The target is the Na+-translocating membrane potential-generating system MpsC domain-containing protein from a Spirochaetaceae bacterium.

Target sequence: MKNEVKKIAKIVDELLTYFLHHYNGASHVSVIPGSKGYTITMKFTGVSMTTTEFEKLKDRLVVRRQPELEDYYWQLAGEVEGSNEMGLVGMMCDSIEIERSGETIQLTLLRNG

Starting minibinder sequence: GRRNRRRARATLELALILARRARRRLNRLPDPNSPTVRSLKRQLKDIEEPIKKFLNDDDDDDVDDARDLIQRALQLIKEVVEVLRQ

Computed backbone of the complex, before any changes:
């Protein structure tokens, strides 16, 4: 399946679900198409996480993109979603930048098509 | 190094997700108990346990074992995808 819009929506869904589940702050999402693909920016407030928790989140997200594994995931689509798939987000993006300032987390995710 | 271990762990997390989805998809086939399908389901179940053990062990430094698990899991997932295409 090559529906880039669904893949962008999945990335947003996983991140939004994670932060809304664990925290009670505001969420801001921007999806901007560009010449190479999409830039997703997300900002979450009210994120009271420790430095250790933040570093663990970075470790899950800041990984190399793996298109072969992503392709297997989409070929197996049609399964009822029951668990967090945060590991998928990191493998679907060409880069992820994460910044923490106080209780605000800002992410910039790049997915080239 | 530390970066290689992070990548191995992230890949194993995804492999576990894929293995669970693959097993559920095999159960939805018209003949989910054929010898081939049963063998794949058993192998998927068998690979999930060592993956979960690796992911729960904070002090696991054996990157070579993780790479072996990854290769075994991905080959198995590939076989499932081929069966599902039939």
């Amino acid at each position: 399946m090559k529906n880039e819009v669904k893949k962008i929506a999945k990335i947003v869904d996983e991140l939004l679900t994670y932060f809304l589940h664990h925290y009670n702050g505001a969420s801001h999402v921007s999806v901007i198409p560009g010449s190479k693909g999409y830039t997703i920016t997300m900002k979450f407030t009210g994120v009271s996480m420790t430095t250790t928790e933040f570093e663990k989140l970075k470790d899950r997200l800041v990984v190399r993109r793996q298109p072969e594994l992503e392709d297997y995931y989409w070929q197996l689509a049609g399964e009822v979603e029951g668990s967090n798939e945060m590991g998928l987000v990191g493998m679907m993006c060409d880069s992820i930048e994460i910044e923490r300032s106080g209780e605000t987390i800002q992410l910039t995710l790049l997915r080239n098509g | 190094g530390r970066r290689n271990r992070r990548r191995a762990r992230a890949t194993l997390e995804l492999a576990l997700i894929l293995a669970r989805r693959a097993r559920r998809r095999l159960n939805r086939l018209p003949d989910p108990n054929s010898p081939t399908v049963r063998s794949l389901k058993r192998q998927l179940k068998d690979i999930e346990e060592p993956i979960k053990k690796f992911l729960n062990d904070d002090d696991d430094d054996d990157v070579d074992d993780a790479r072996d698990l990854i290769q075994r899991a991905l080959q198995l997932i590939k076989e499932v995808v081929e069966v599902l295409r039939q």

All structures and outcomes here come from computed predictions, not from measurements.

## Mutant 1

Q: What happens when the binder changes from R to Y at position 7, in helix 1?

A: Predicted affinity is essentially unchanged, so the starting design stays. Binder R7 lies against the target's R64, pairing two positive charges. Y7 removes that pairing and touches target V63 and R64, which apparently is not enough.

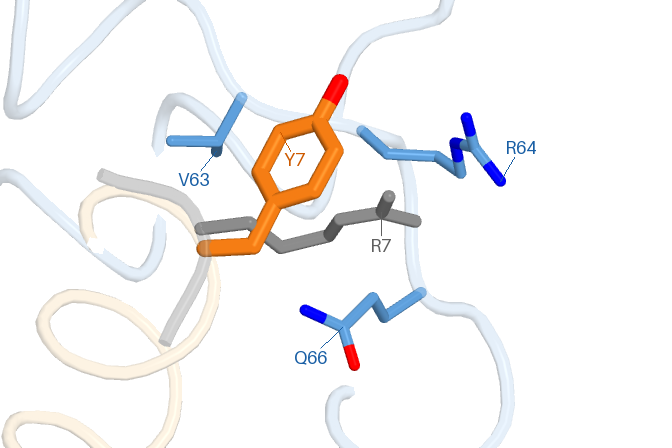
R to Y at position 7, with the old side chain gray, the new one orange and target V63, R64 and Q66 blue. Dashes in these pictures mark polar contacts in a single prediction; only those that persist from model to model count as bonds in the text.

## Mutant 2

Q: How does helix 1 tolerate E to F at position 13 with A to L at position 22?

A: Predicted affinity decreases. Binder E13 originally forms a salt bridge with target R60, and A22 rests on target L76. The mutant cannot be placed reliably; lost charge pairing or added bulk could be responsible.

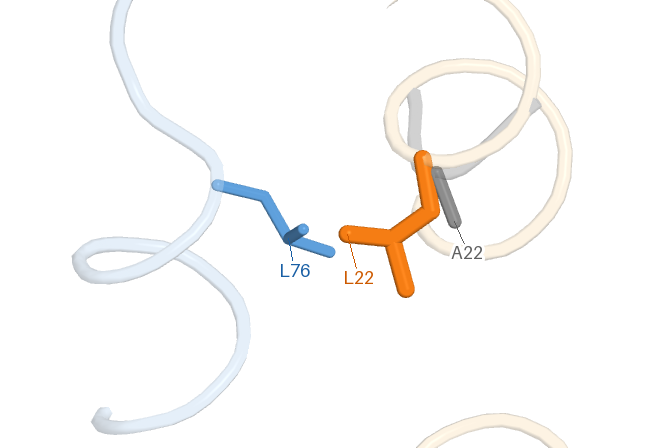
A to L at position 22 near target L76, overlaid on the earlier pose.

## Mutant 3

Q: What about I to E at position 17 with L to I at position 18?

A: The pair is predicted to be deleterious. Beforehand, these helix 1 residues touch the target: I17 at E85, and L18 at Y72, Y73 and L76. The new arrangement is uncertain, but E17 might repel target E85, and isoleucine's earlier branching might fit poorly.

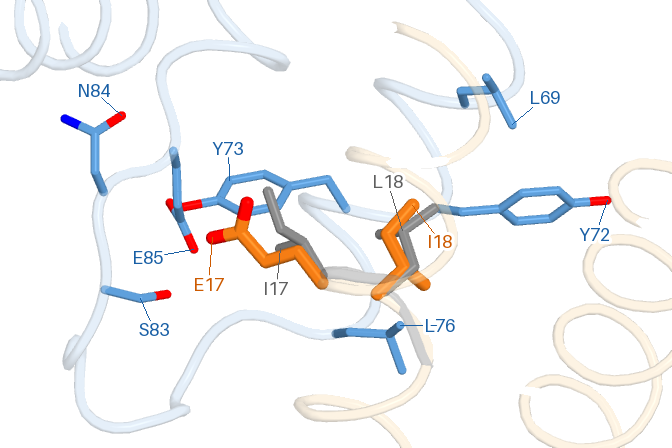
I to E at position 17 and L to I at position 18, overlaid on the earlier pose near target Y72, Y73, L76 and E85.

## Mutant 4

Q: What does R to Q at position 7 do?

A: Predicted affinity increases greatly, making this the best design so far. Binder Q7 drops the positive charge beside target R64, packs against V63 and R64, and hydrogen-bonds to the R64 backbone. Since tyrosine also removes the charge, the hydrogen bond is the likelier explanation. Binder R24 also gains a salt bridge with target E81.

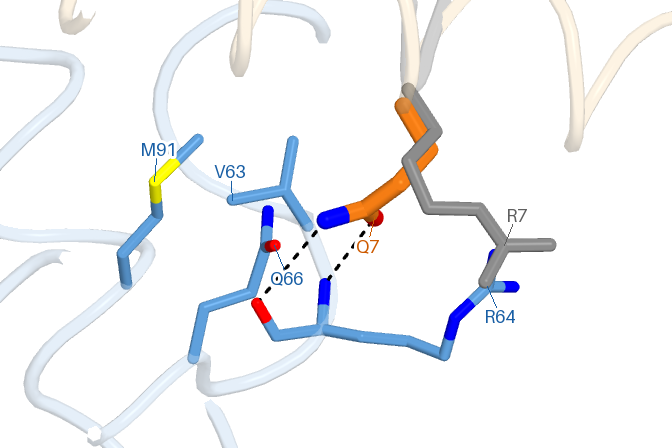
R to Q at position 7 near target V63, R64 and Q66.

## Mutant 5

Q: With Q7 kept, what follows from L to E at position 74 and V to I at position 81, in helix 3?

A: Predicted affinity increases sharply, and both changes are carried forward. Position 74 trades packing on target L69 for packing and a hydrogen bond with Y72, despite the target's negative E68 nearby. The larger I81 reaches target Y72 as well as Q75 and L76. Closer engagement of Y72 may explain the gain, though neither change is tested alone.

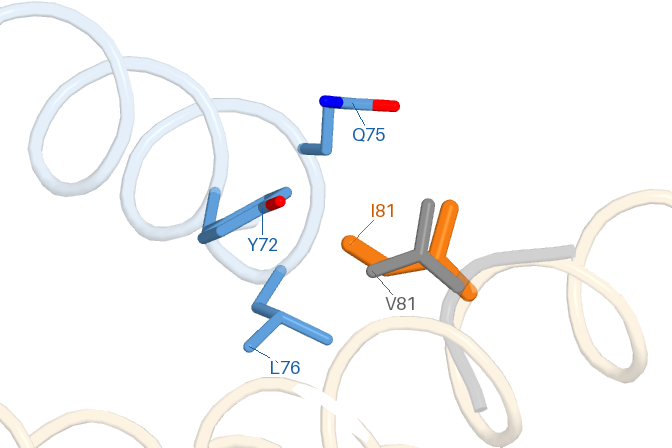
V to I at position 81 near target Y72, Q75 and L76.

## Mutant 6

Q: How does A to R at position 22 fare?

A: It is predicted to be strongly deleterious. The binder's small A22 sits against target L76, where a long, charged side chain probably fits badly. No dependable model of the complex confirms this.

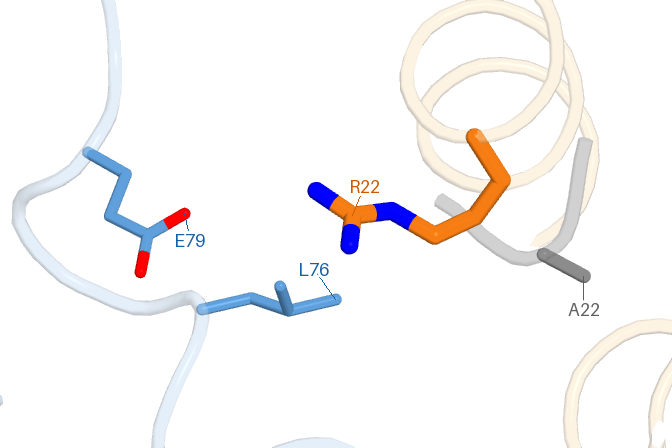
A to R at position 22 near target L76 and E79.

## Mutant 7

Q: What is the effect of A to L at position 10, in helix 1?

A: Predicted affinity decreases steeply. Binder A10 contacts target V63, and leucine may be too large for that space, although the mutant's placement is unresolved.

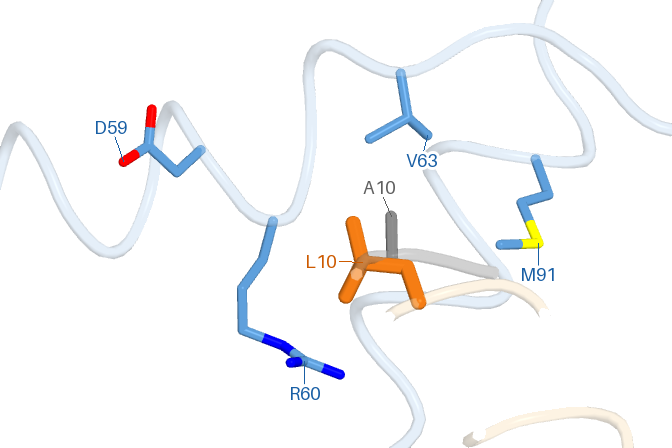
A to L at position 10 near target D59, R60, V63 and M91.

## Mutant 8

Q: What if L to V at position 18 accompanies R to T at position 85?

A: A large decrease in predicted affinity follows. Binder L18 normally meets target Y72, Y73 and L76, while R85 in helix 3 hydrogen-bonds to target Q75. The shorter replacements may not reach these partners, but their contacts cannot be modelled confidently.

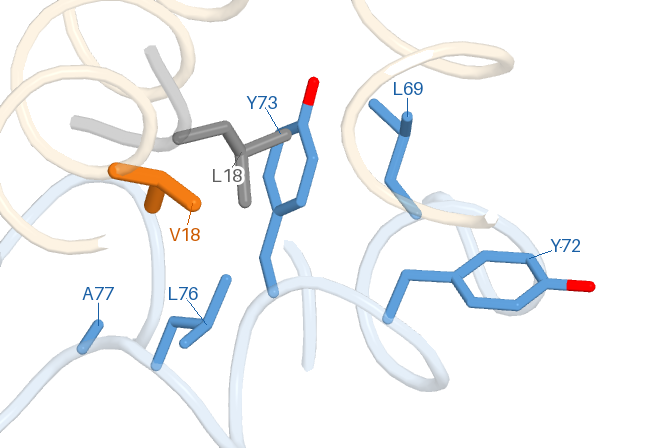
L to V at position 18 near target Y72, Y73 and L76.

## Mutant 9

Q: How do R to T at position 6 and I to R at position 81 act together?

A: They are predicted to be highly deleterious. In helix 1, T6 still touches target D59 but lacks R6's salt bridge to it and hydrogen bond to the target's V62 backbone. R81 hydrogen-bonds to target Q75 but gives up Y72 and L76. Binder L18 and R25 also lose contact with L76, so the damage may extend beyond the changed positions.

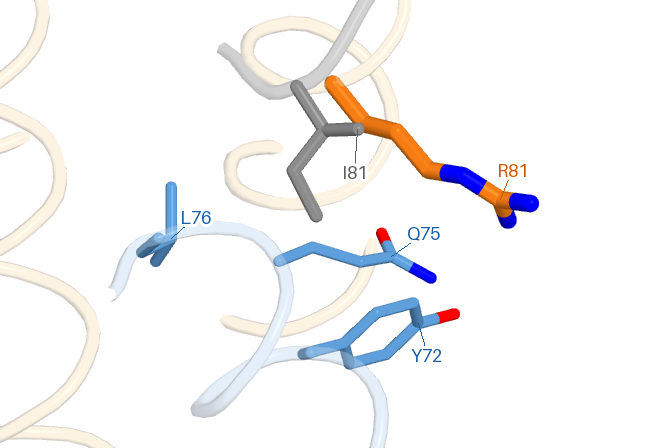
I to R at position 81 near target Y72, Q75 and L76.

## Mutant 10

Q: What comes of A to V at position 22 with R to K at position 28, both in helix 1?

A: Predicted affinity decreases markedly. V22 still touches target L76, but K28 loses R28's salt bridge with target E81. Binder L18 separates from L76, and binder R25 and E74 lose hydrogen bonds to target Q75 and Y72. Valine may wedge the surfaces apart, though its effect is not isolated.

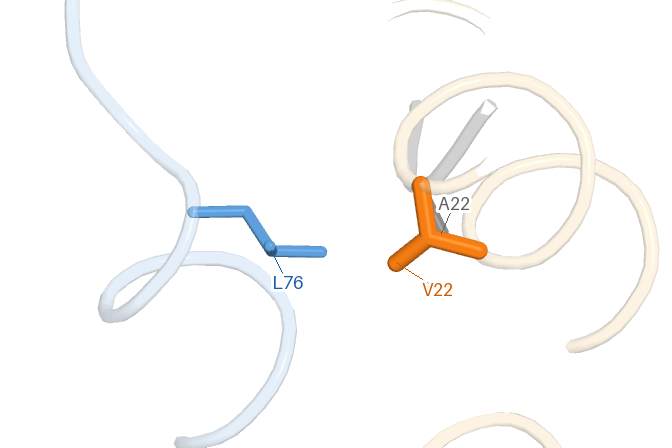
A to V at position 22 near target L76.

## Mutant 11

Q: How does the binder respond to R to I at position 25, in helix 1?

A: The change is predicted to be very deleterious. Binder R25 lies on target L76 and hydrogen-bonds to the Q75 backbone. Isoleucine's side chain cannot make that bond, a plausible cause, although the mutant's pose is uncertain.

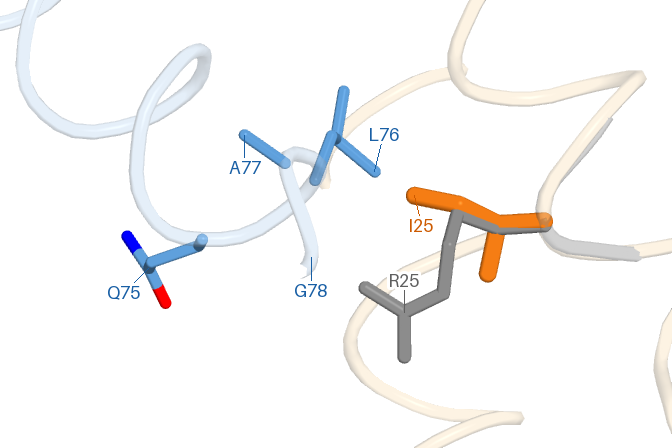
R to I at position 25 near target Q75 and L76, overlaid on the earlier pose.

## Mutant 12

Q: How does the binder respond to R to L at position 21, in helix 1?

A: The change is predicted to be beneficial and joins the best design so far. Binder R21 touches target Y73 and forms salt bridges with E81 and E85, but lies near the target's positive K10. L21 instead packs against target Y73 and L76. Nonpolar packing and relief from repulsion seem to outweigh the lost bridges.

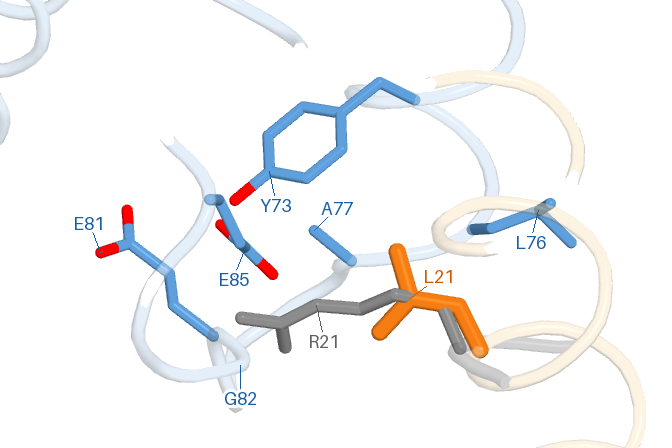
R to L at position 21 near target Y73, L76, E81 and E85.

## Mutant 13

Q: What does R to M at position 28 do?

A: It is predicted to be neutral and is not kept. In this background, neither side chain contacts the target consistently. Binder D58 loses its salt bridge with target K56 at no evident cost.

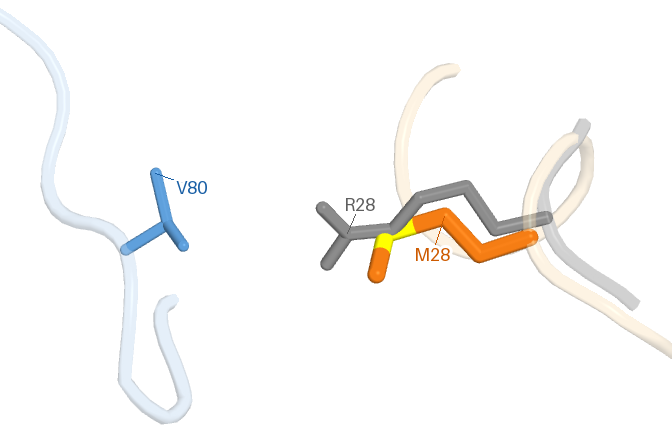
R to M at position 28 near target V80.

## Mutant 14

Q: What happens with L to K at position 18?

A: Predicted affinity decreases greatly. Whereas L18 nestles among target Y72, Y73 and L76, K18 hydrogen-bonds to target Q66 and contacts L69 and Y73, with the binder sitting differently. The original, largely nonpolar site probably cannot accommodate a charge.

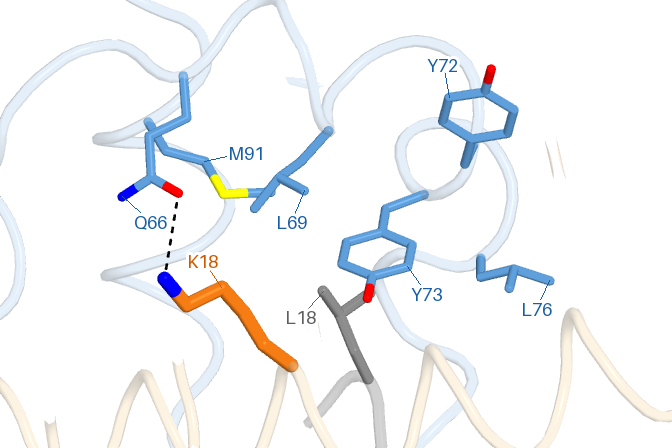
L to K at position 18 near target Q66, L69, Y72, Y73 and L76.

## Mutant 15

Q: How does Q to E at position 7 fare?

A: Predicted affinity holds about level, and Q7 stays. E7 keeps the packing and the hydrogen bond to the target's R64 backbone, adding a salt bridge with R64. Loss of the bridge between binder R6 and target D59 may offset that gain.

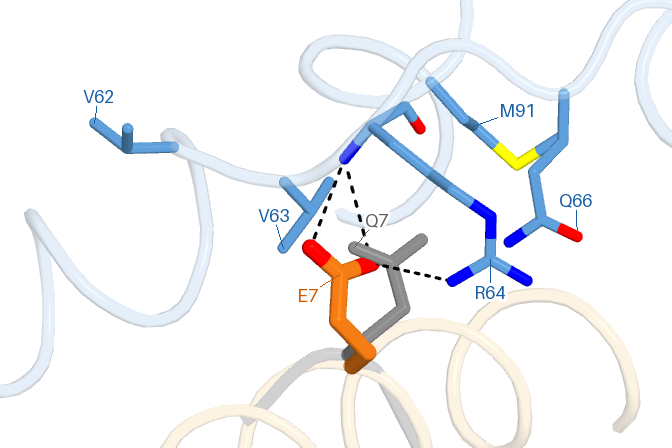
Q to E at position 7 near target V63 and R64.

## Mutant 16

Q: And Q to L at position 7?

A: Predicted affinity decreases. L7 only grazes target V63, R64 and Q66 and lacks glutamine's hydrogen bond, again suggesting that this bond matters. Binder R6 also loses its bond to the target's V62 backbone.

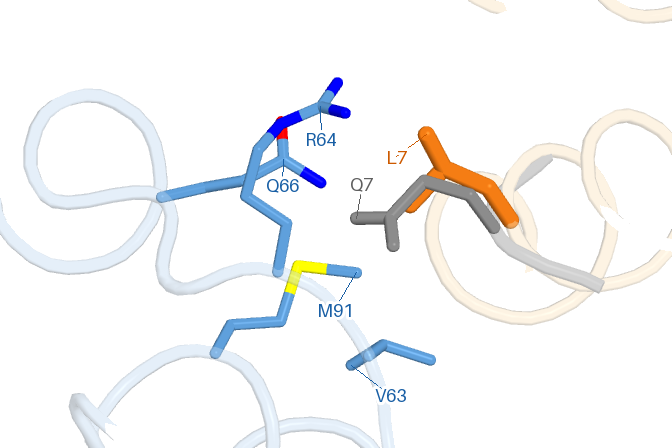
Q to L at position 7 near target V63, R64 and Q66.

## Mutant 17

Q: What results from E to R at position 13 with E to G at position 49?

A: The combination is predicted to be strongly deleterious. R13 replaces a salt bridge to target R60 with a like-charge pairing, a likely penalty. Position 49 has no lasting target contact either way, but glycine could destabilize helix 2, where it sits.

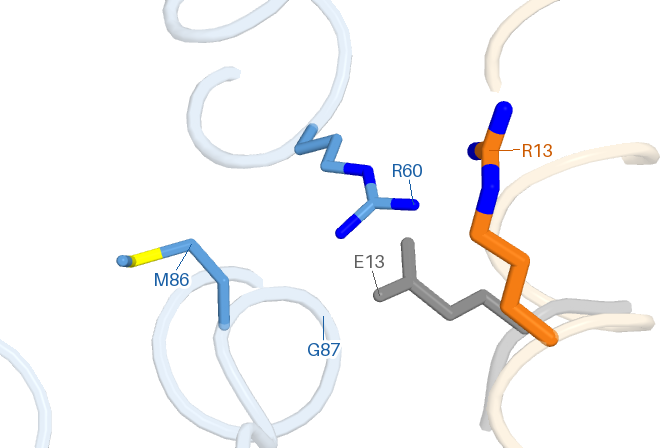
E to R at position 13 near target R60, M86 and G87.

## Mutant 18

Q: What if Q to E at position 7 is paired with R to Y at position 25?

A: Predicted affinity decreases sharply. E7 keeps its hydrogen bond to target R64, here without a salt bridge. Y25 touches target L76 but loses R25's bonds to the Q75 and L76 backbone, and binder E74 loses its bond to target Y72. Because E7 alone is predicted to be neutral, Y25 is the likelier cause.

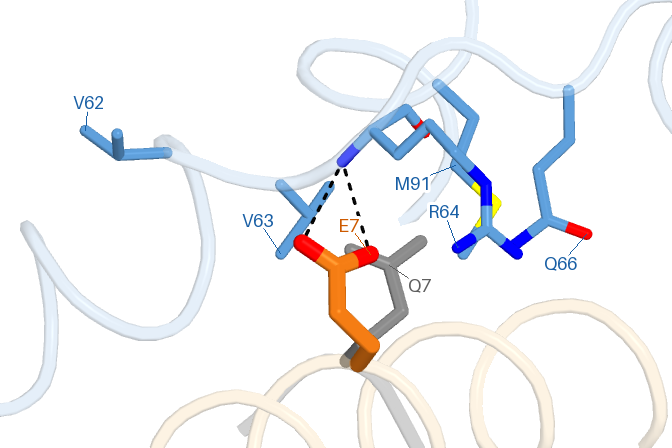
Q to E at position 7 near target V62, V63 and R64.

## What the predictions favor

The best design overall is mutant 12, carrying Q7, L21, E74 and I81, with predicted affinity far above the start.

Final sequence: GRRNRRQARATLELALILARLARRRLNRLPDPNSPTVRSLKRQLKDIEEPIKKFLNDDDDDDVDDARDLIQRAEQLIKEVIEVLRQ

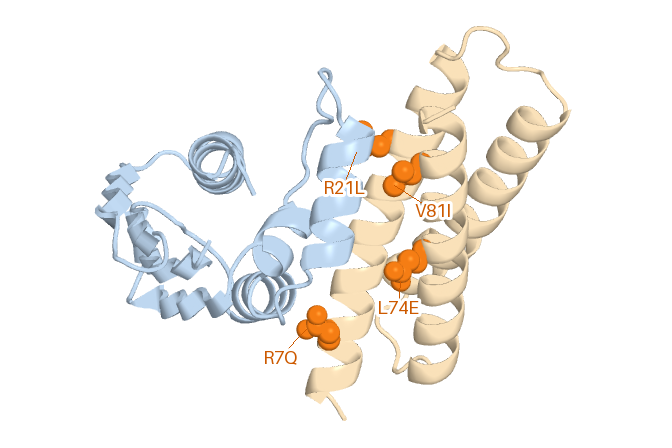
The final complex, with the target pale blue, the binder pale orange and side chains that differ from the start as orange spheres.

The predictions favor a nonpolar face on binder helix 1: L14 against target L69, L88 and M91, and L18 and L21 against target Y73 and L76. Alanine is preferred at positions 10 and 22, facing target V63 and L76. On helix 3, E74 and I81 are favored as a pair around target Y72.

Around this core, the models prefer side chains that hydrogen-bond to the target's backbone: Q or E at position 7 for R64, and R at position 25 for Q75 and L76. Salt bridges from binder R6 to target D59 and from binder E13 to target R60 also appear worth keeping, though that evidence comes from paired changes.

The predictions argue against bulk at positions 10 and 22, lysine at 18, leucine at 7, loss of arginine at 25 and, less certainly, positive charge facing target R60.